# A minibinder against the kinetochore protein Spc24

The target is Spc24 from a flowering plant (Pentapetalae), a subunit of the Ndc80 complex that links kinetochores to spindle microtubules. The sequence used here may cover only one domain.

Target sequence: MLILHYFQHGTYLTICLVNTAIGDEFNDLERQLISVREQKKTLQKIEKNKQRTQMVLSMYASVTNIVPNLDEQSKISGYIMEKDKDAVEKFEYDTLKMTNFDICNGIWKIISE

The binder is an 80-residue miniprotein with four helices.

Starting sequence: SPPSEDEFIKLMFSILGYAFVKKIVDGPPEKAELMKETLTKDELKDFISNLKEPLAQPKDPEKKEKIKKGIKLLKEMLAN

The two are predicted to dock like this:
């Protein structure tokens, strides 16, 4: 009887400590789930923006037949694919040597031919 | 640093506005419809504003008239 009482009291304290630790870990998991949910919302927004940008760039290519090079910032470059011509025309304009007006006129001339 | 894709699209509108206008005015109606289906009304407003910039103002009377026709067409897209 006395030994059983001591054993039950020690078991009760152990269960209470384990329950507190489980509760703390559950709260941590809930915080992690909220954080993951927020990251997922951010990634979904980024993906929608990429799809939007790709659609706009596809429209640019379809309307103008111009595919710009996105990798160069010091130059305005790309290529032109006219359906009536089996040739790909490339352009490259150095922004240090040409005004933006000159570049616009150059592109206008290419697409008018 | 490289521009964002959004910044590049704005640059394309600023520099290539003549190319778009020529293709929309002289091209088949499918091109104008594709532009209308793709761009938001705010993006169309920005495109029209960019055509009024000094960069987009050609000296050639023929190109100038083409820009005027293009602006009219784009404003009709906004109204619909």
């Amino acid at each position: 009887m006395l030994i059983l009482h001591y054993f039950q009291h020690g078991t009760y304290l152990t269960i209470c400590l384990v329950n507190t630790a489980i509760g703390d870990e559950f709260n941590d998991l809930e915080r992690q789930l909220i954080s993951v949910r927020e990251q997922k919302k951010t990634l979904q927004k980024i993906e929608k923006n990429k799809q939007r940008t790709q659609m706009v760039l596809s429209m640019y290519a379809s309307v103008t037949n111009i595919v710009p090079n996105l990798d160069e910032q010091s130059k305005i470059s790309g290529y032109i694919m006219e359906k009536d011509k089996d040739a790909v025309e490339k352009f490259e304009y150095d922004t240090l040597k040409m005004t933006n007006f000159d570049i616009c006129n150059g592109i206008w001339k290419i697409i008018s031919e | 640093s490289p521009p964002s894709e959004d910044e590049f699209i704005k640059l394309m509108f600023s520099i290539l506005g003549y190319a778009f206008v020529k293709k929309i005015v002289d091209g088949p109606p499918e091109k104008a419809e594709l532009m209308k289906e793709t761009l938001t009304k705010d993006e169309l407003k920005d495109f029209i504003s960019n055509l009024k910039e000094p960069l987009a103002q050609p000296k050639d009377p023929e190109k100038k008239e083409k820009i005027k026709k293009g602006i009219k067409l784009l404003k009709e897209m906004l109204a619909n």

The site on Spc24 spans two helical stretches, Arg52 to Thr64 and Asn100 to Trp108, along with strand and loop residues such as Pro68, Leu70, Ile76 and Ile111. The binder's helix 1 supplies most of the contact. Helices 2 and 3 meet the first of the target's stretches, and helix 4 meets the second.

All structures shown or described, and all gains, losses and ties in binding, are computational estimates rather than measurements. Each design adds one mutation to the working design, meaning the best sequence so far, and is compared with it. Mutations are always in the binder.

## Along the binder's helix 1

The I9F mutant should bind Spc24 about as well as the starting sequence does. Binder Ile9 rests against target Thr53, and the larger phenylalanine keeps that contact while reaching target Leu57. Binder Leu16 also settles against target Tyr60. The added nonpolar contact brings no clear advantage, so Ile9 stays.

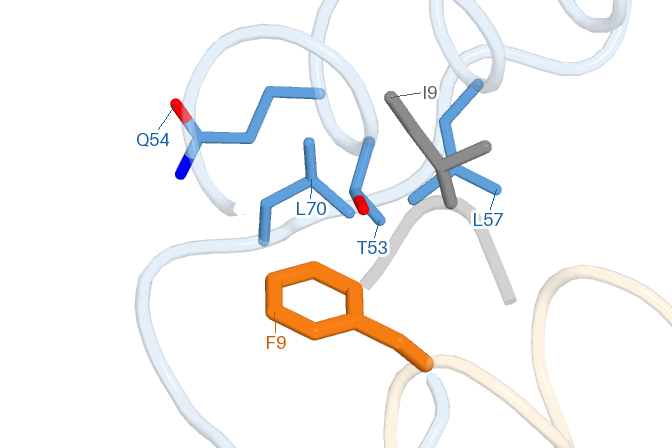
I9F near target Thr53, Gln54, Leu57 and Leu70, with the old binder laid onto the new pose, the old side chain in gray, the new one in orange and target residues in blue. These views use one predicted model apiece and draw its polar contacts as dashes; the text goes by what most predictions agree on, which may be fewer bonds.

With K23R, binding is expected to stay level with the working design. Binder Lys23 lies against target Val63 and Thr64 and forms a salt bridge with Glu82. Arginine keeps the packing and extends it to target Ile111, but replaces the salt bridge with a hydrogen bond to the Thr64 backbone. Binder Ile15 also picks up target Asn100. These gains and the loss may simply cancel.

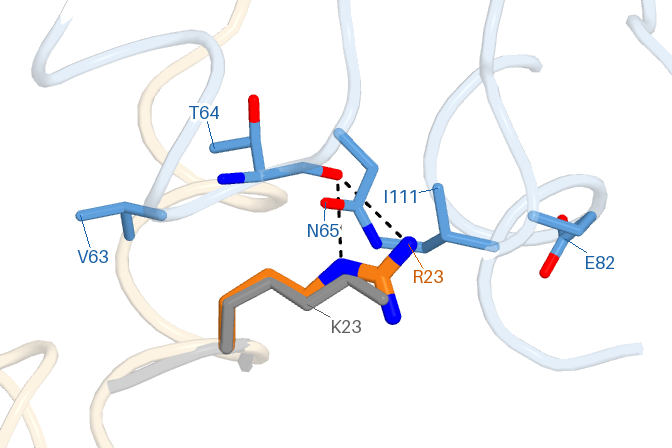
K23R beside target Val63, Thr64, Glu82 and Ile111.

The predicted affinity of K23Y comes out even with the working design. Tyrosine still covers target Val63 and Thr64 but cannot form the salt bridge. Nearby, binder Lys22 trades its contact with target Ser112 for a hydrogen bond to the Ile111 backbone, and binder Leu16 meets target Tyr60. Both replacements at position 23 give up the pairing with Glu82 at no evident cost, which suggests that it is dispensable. Lys23 is retained.

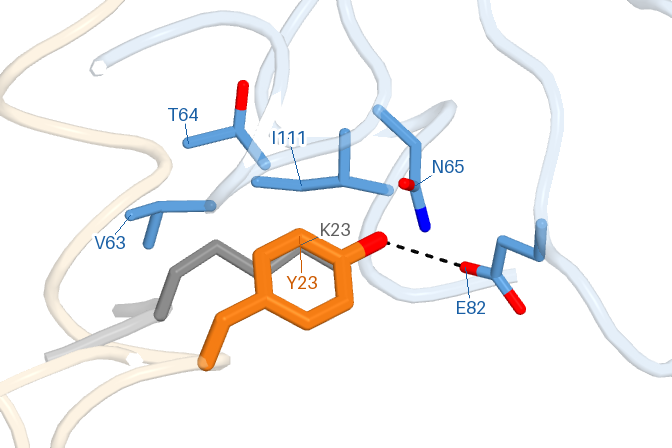
K23Y beside target Val63, Thr64, Glu82 and Ile111.

Against the working design, L16Y is a predicted tie on binding. Binder Leu16 only grazes target Ile107, whereas tyrosine fits among target Tyr60, Ile76, Phe91 and Ile107 and makes a hydrogen bond from its backbone to Tyr60. The contacts do not explain why this fuller fit earns nothing, and the mutation is not kept.

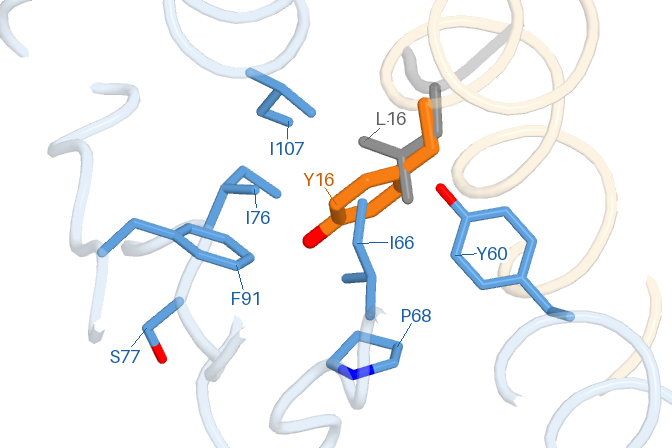
L16Y among target Tyr60, Ile66, Ile76, Phe91 and Ile107.

For modelled binding, K22H is inconsequential. Binder Lys22 runs along target Trp108, Ile111 and Ser112. Histidine holds on to Trp108 and Ile111 but loses Ser112, while binder Leu16 gains contact with target Tyr60. A ring can apparently cover this surface about as well as the lysine's carbon chain. The working design is still the starting sequence.

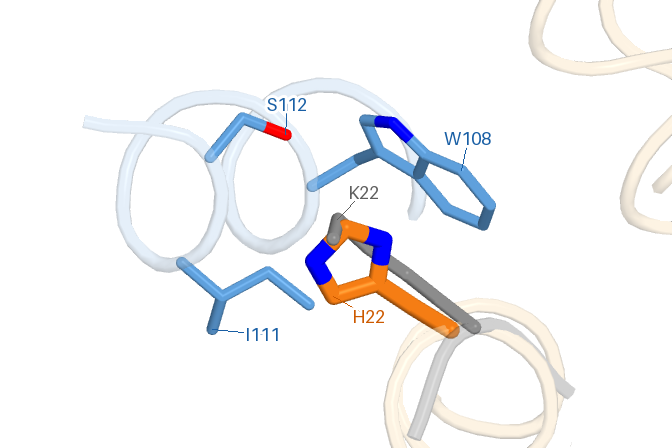
K22H next to target Trp108, Ile111 and Ser112.

## The target's Val63 and Pro68 patches

The K31E mutant is predicted to bind less avidly than the working design. Binder Lys31, on helix 2, leans on target Val63 and donates a hydrogen bond to its backbone. Glutamate reverses the charge and cannot donate that bond, which may account for the decline. However, the mutant cannot be placed on the target reliably, so its contacts are unknown and this explanation is tentative. Lys31 stays.

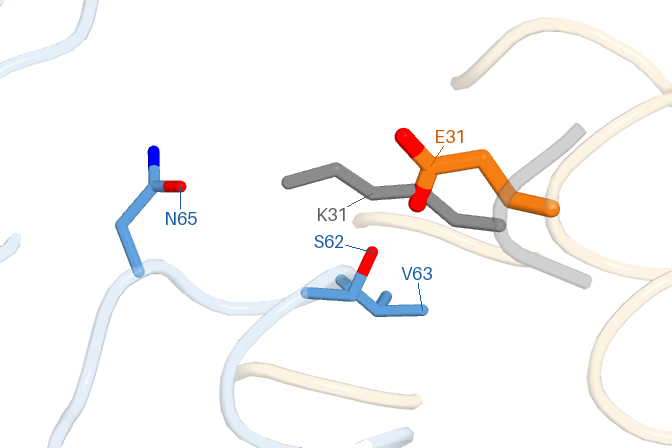
K31E with target Ser62, Val63 and Asn65.

With M12I, binding is expected to increase. Binder Met12 contacts target Pro68, while isoleucine touches both Pro68 and Ile76. A branched, less flexible side chain plausibly suits these nonpolar strand residues better. Binder Leu16 also meets target Tyr60, but it does so in several neutral designs too, making that a less likely cause. M12I enters the working design.

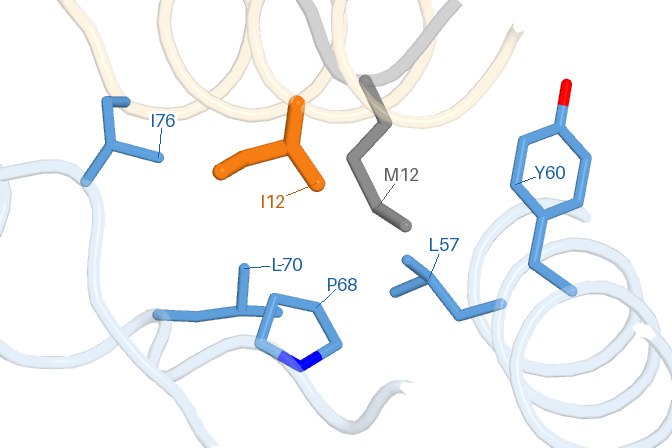
M12I among target Leu57, Tyr60, Pro68, Leu70 and Ile76.

## Around the target's Trp108 and Tyr60

Set against the new working design, the computed affinity of I67M comes out even. Binder Ile67, on helix 4, sits against target Trp108, and methionine only brushes that ring. Elsewhere, binder Leu55 gains contact with target Asn100 and Phe101. Either the changes offset each other or position 67 contributes little, and Ile67 is retained.

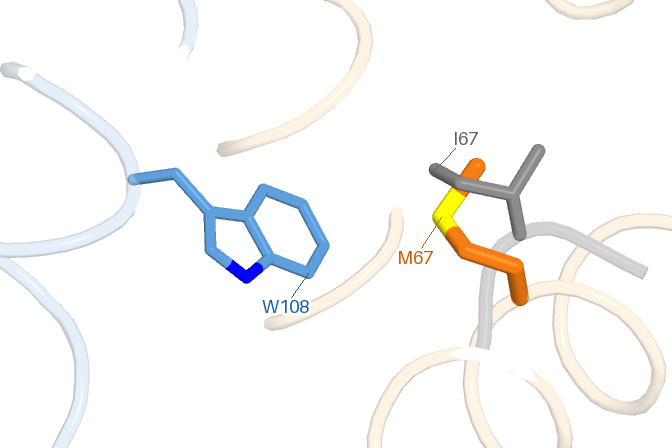
I67M beside target Trp108.

F47N is predicted to win on binding by a wide margin. Binder Phe47, on helix 3, presses against target Tyr60, which the smaller, polar asparagine hardly reaches. Contacts change along helix 1 as well. Binder Phe13 leaves target Tyr60 and meets Thr53, binder Ile9 gains target Leu70, binder Lys22 forms a hydrogen bond to the target's Trp108 backbone, and binder Ile24 loses target Val63.

One reading is that the phenyl ring crowds Tyr60, and that removing it lets helix 1 seat better. A residue can therefore touch the target and still be worth replacing. F47N is carried forward with M12I.

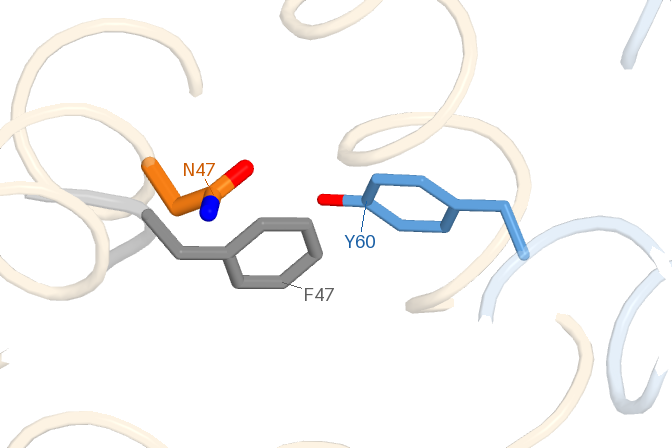
F47N beside target Tyr60.

For predicted binding, K22G is harmful. In the working design, binder Lys22 lies across target Trp108, Ile111 and Glu113 and hydrogen-bonds to the backbones of Trp108 and Ile111. Glycine leaves only a faint touch on those last residues. Also lost are the contact of binder Phe20 with target Met59, and the hydrogen bonds from binder Lys23 to the target's Ser112 backbone and from binder Lys63 to target Asn105.

Since histidine is tolerated here in the starting sequence, the likely need is for a side chain that covers this surface, with charge less certain to matter. Glycine may also loosen the helix. Lys22 stays.

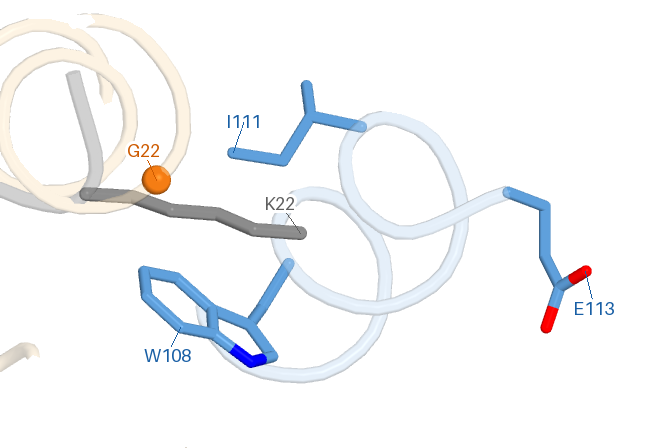
K22G next to target Trp108, Ile111 and Glu113.

The F20A mutant is expected to bind more avidly than the working design. Binder Phe20 spreads over target Met59, Tyr60, Val63 and Thr64, whereas alanine touches only Tyr60. No new contact accounts for the gain. As at position 47, a bulky ring near Tyr60 may hinder a close fit, and alanine's strong preference for helices could also help. The working design now carries M12I, F20A and F47N.

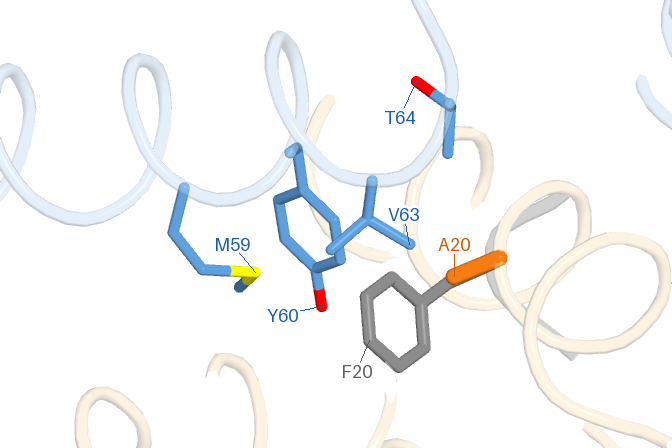
F20A facing target Met59, Tyr60, Val63 and Thr64.

## The binder's N-terminal end and the target's Trp108 flank

With I9T, binding is expected to hold level. Binder Ile9 now bridges target Thr53 and Leu70. The smaller threonine just skims Thr53, while binder Ile12 takes up contact with Leu70, perhaps compensating. Together with the tie for phenylalanine, this suggests that position 9 accepts a range of sizes. Ile9 remains.

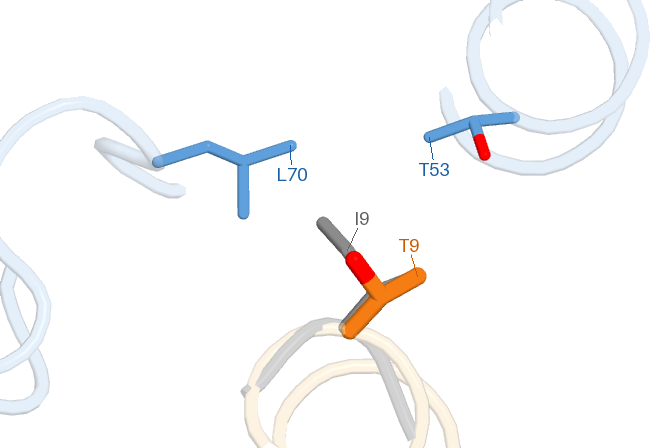
I9T near target Thr53 and Leu70.

The modelled affinity of F8Q is on a par with the working design. Binder Phe8 covers target Leu70, Gln73 and Ile76. Glutamine keeps Gln73 and adds a hydrogen bond to the target's Glu72 backbone, while binder Ile9 loses target Leu70. This target loop seems to accept a polar partner as readily as a nonpolar one. The mutation is not adopted.

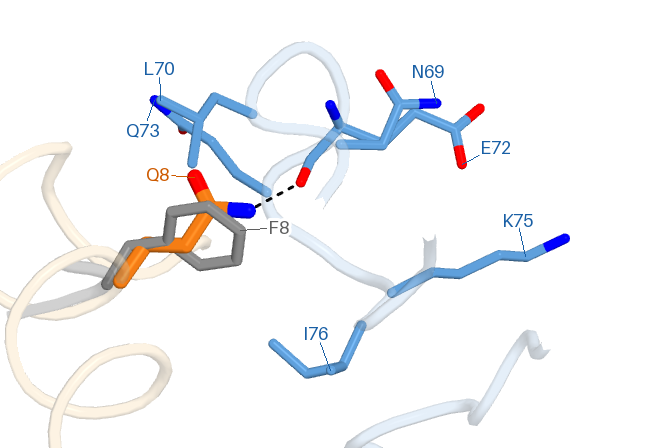
F8Q near target Leu70, Glu72, Gln73 and Ile76.

Against the working design, V21I likely ties on predicted binding. Valine and isoleucine at binder position 21 both rest on target Trp108, and the extra carbon finds no new partner. Val21 stays.

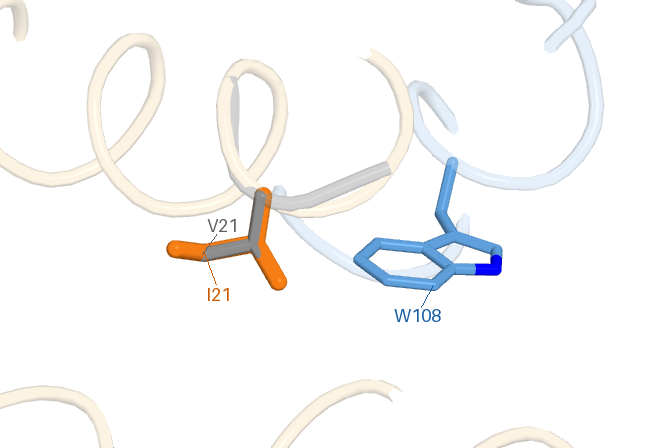
V21I beside target Trp108.

For computed binding, K63S makes little difference. Binder Lys63, on helix 4, hydrogen-bonds to target Asn105 and lies against Trp108. Serine still touches Trp108 and hydrogen-bonds to it instead, while binder Lys23 loses contact with target Ile111. One polar interaction appears to stand in for the other, and Lys63 is retained.

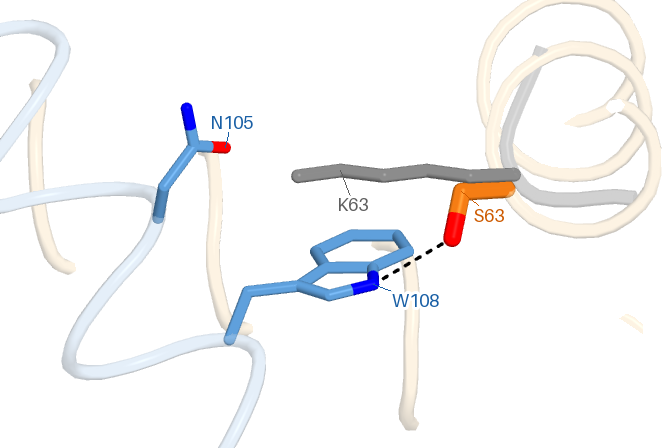
K63S with target Asn105 and Trp108.

The Y18A mutant is predicted to bind much as the working design does. Binder Tyr18 contacts target Cys104 and Trp108. Alanine keeps Cys104, and its backbone forms a hydrogen bond to Trp108. The aromatic ring thus seems unnecessary, although trimming it brings none of the benefit seen near target Tyr60. Tyr18 stays.

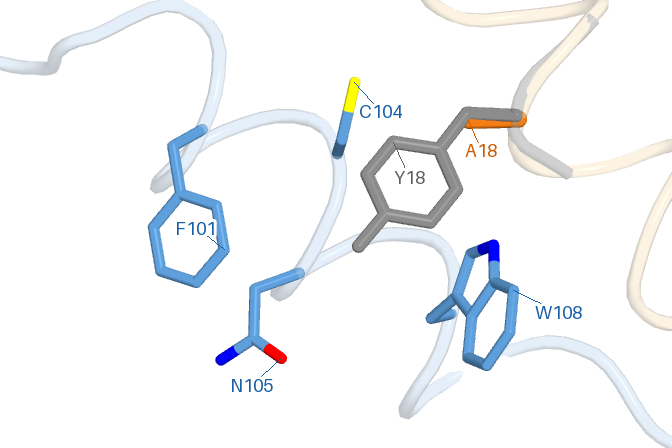
Y18A facing target Phe101, Cys104, Asn105 and Trp108.

With E5Y, binding is expected to remain about the same. Binder Glu5 only grazes target Gln73, and tyrosine makes similarly slight contact with Gln73 and Thr53. Farther off, binder Met35 gains target Val63 and binder Leu39 loses target Val56. Position 5 probably lies too near the rim to matter much, and the working design is unchanged.

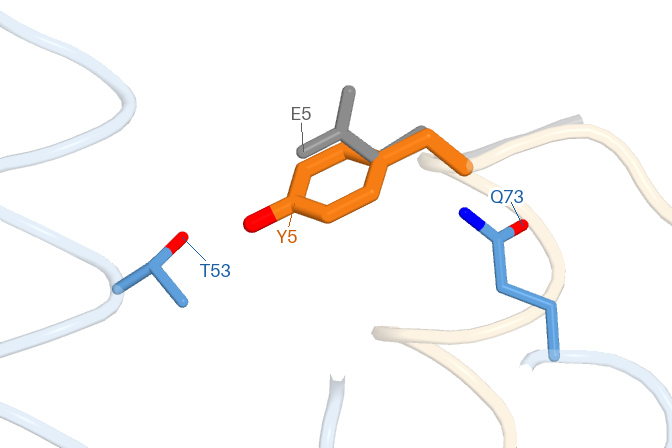
E5Y near target Thr53 and Gln73.

## The whole interface

The best design of the series carries M12I, F20A and F47N. It is predicted to bind far better than the starting sequence, and its interface is modelled with confidence. In this model, binder Asn47 forms a hydrogen bond to target Tyr60, with binder Leu16 and Ala20 resting against the same residue.

Final sequence: SPPSEDEFIKLIFSILGYAAVKKIVDGPPEKAELMKETLTKDELKDNISNLKEPLAQPKDPEKKEKIKKGIKLLKEMLAN

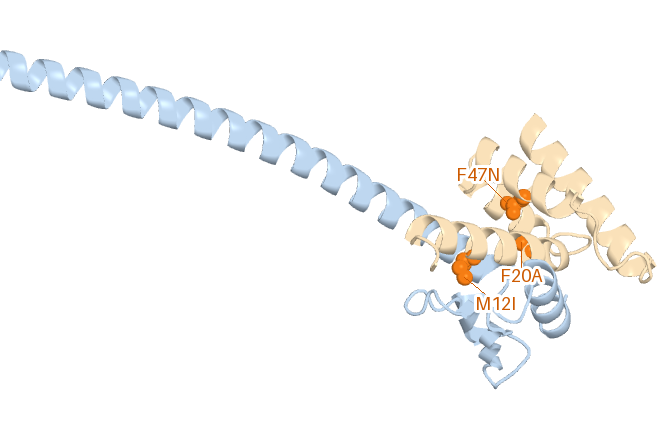
The final complex, with the target in pale blue, the binder in pale orange and the side chains changed by M12I, F20A and F47N as orange spheres.

## What Spc24 wants from a binder

The predictions favor a nonpolar face on helix 1. Branched Ile12 meets target Pro68 and Ile76, binder Phe13 meets target Thr53, Val56 and Leu57, and binder Ile15 meets target Ile76, Ile103 and Cys104. Alongside, binder Leu34, Met35, Thr38 and Leu39 gather around target Met59, and binder Glu43 pairs with target Arg52. Of these positions only 12 is varied here, so the roles of the others rest on the modelled structure alone.

Near target Tyr60, the predictions favor small side chains at binder positions 20 and 47, namely alanine and asparagine. They also favor a substantial side chain at position 22, such as lysine or histidine, over target Trp108 and Ile111, and lysine at position 31 by the target's Val63 backbone. Binder positions 5, 8, 9, 16, 18, 21, 23, 63 and 67 tolerate the substitutions tried, one at a time, without clear gain.

The choices to avoid are phenylalanine at 20 or 47, glycine at 22 and, with less structural certainty, glutamate at 31. More contact does not reliably mean stronger predicted binding at this site, where leaving room around target Tyr60 appears to count for more.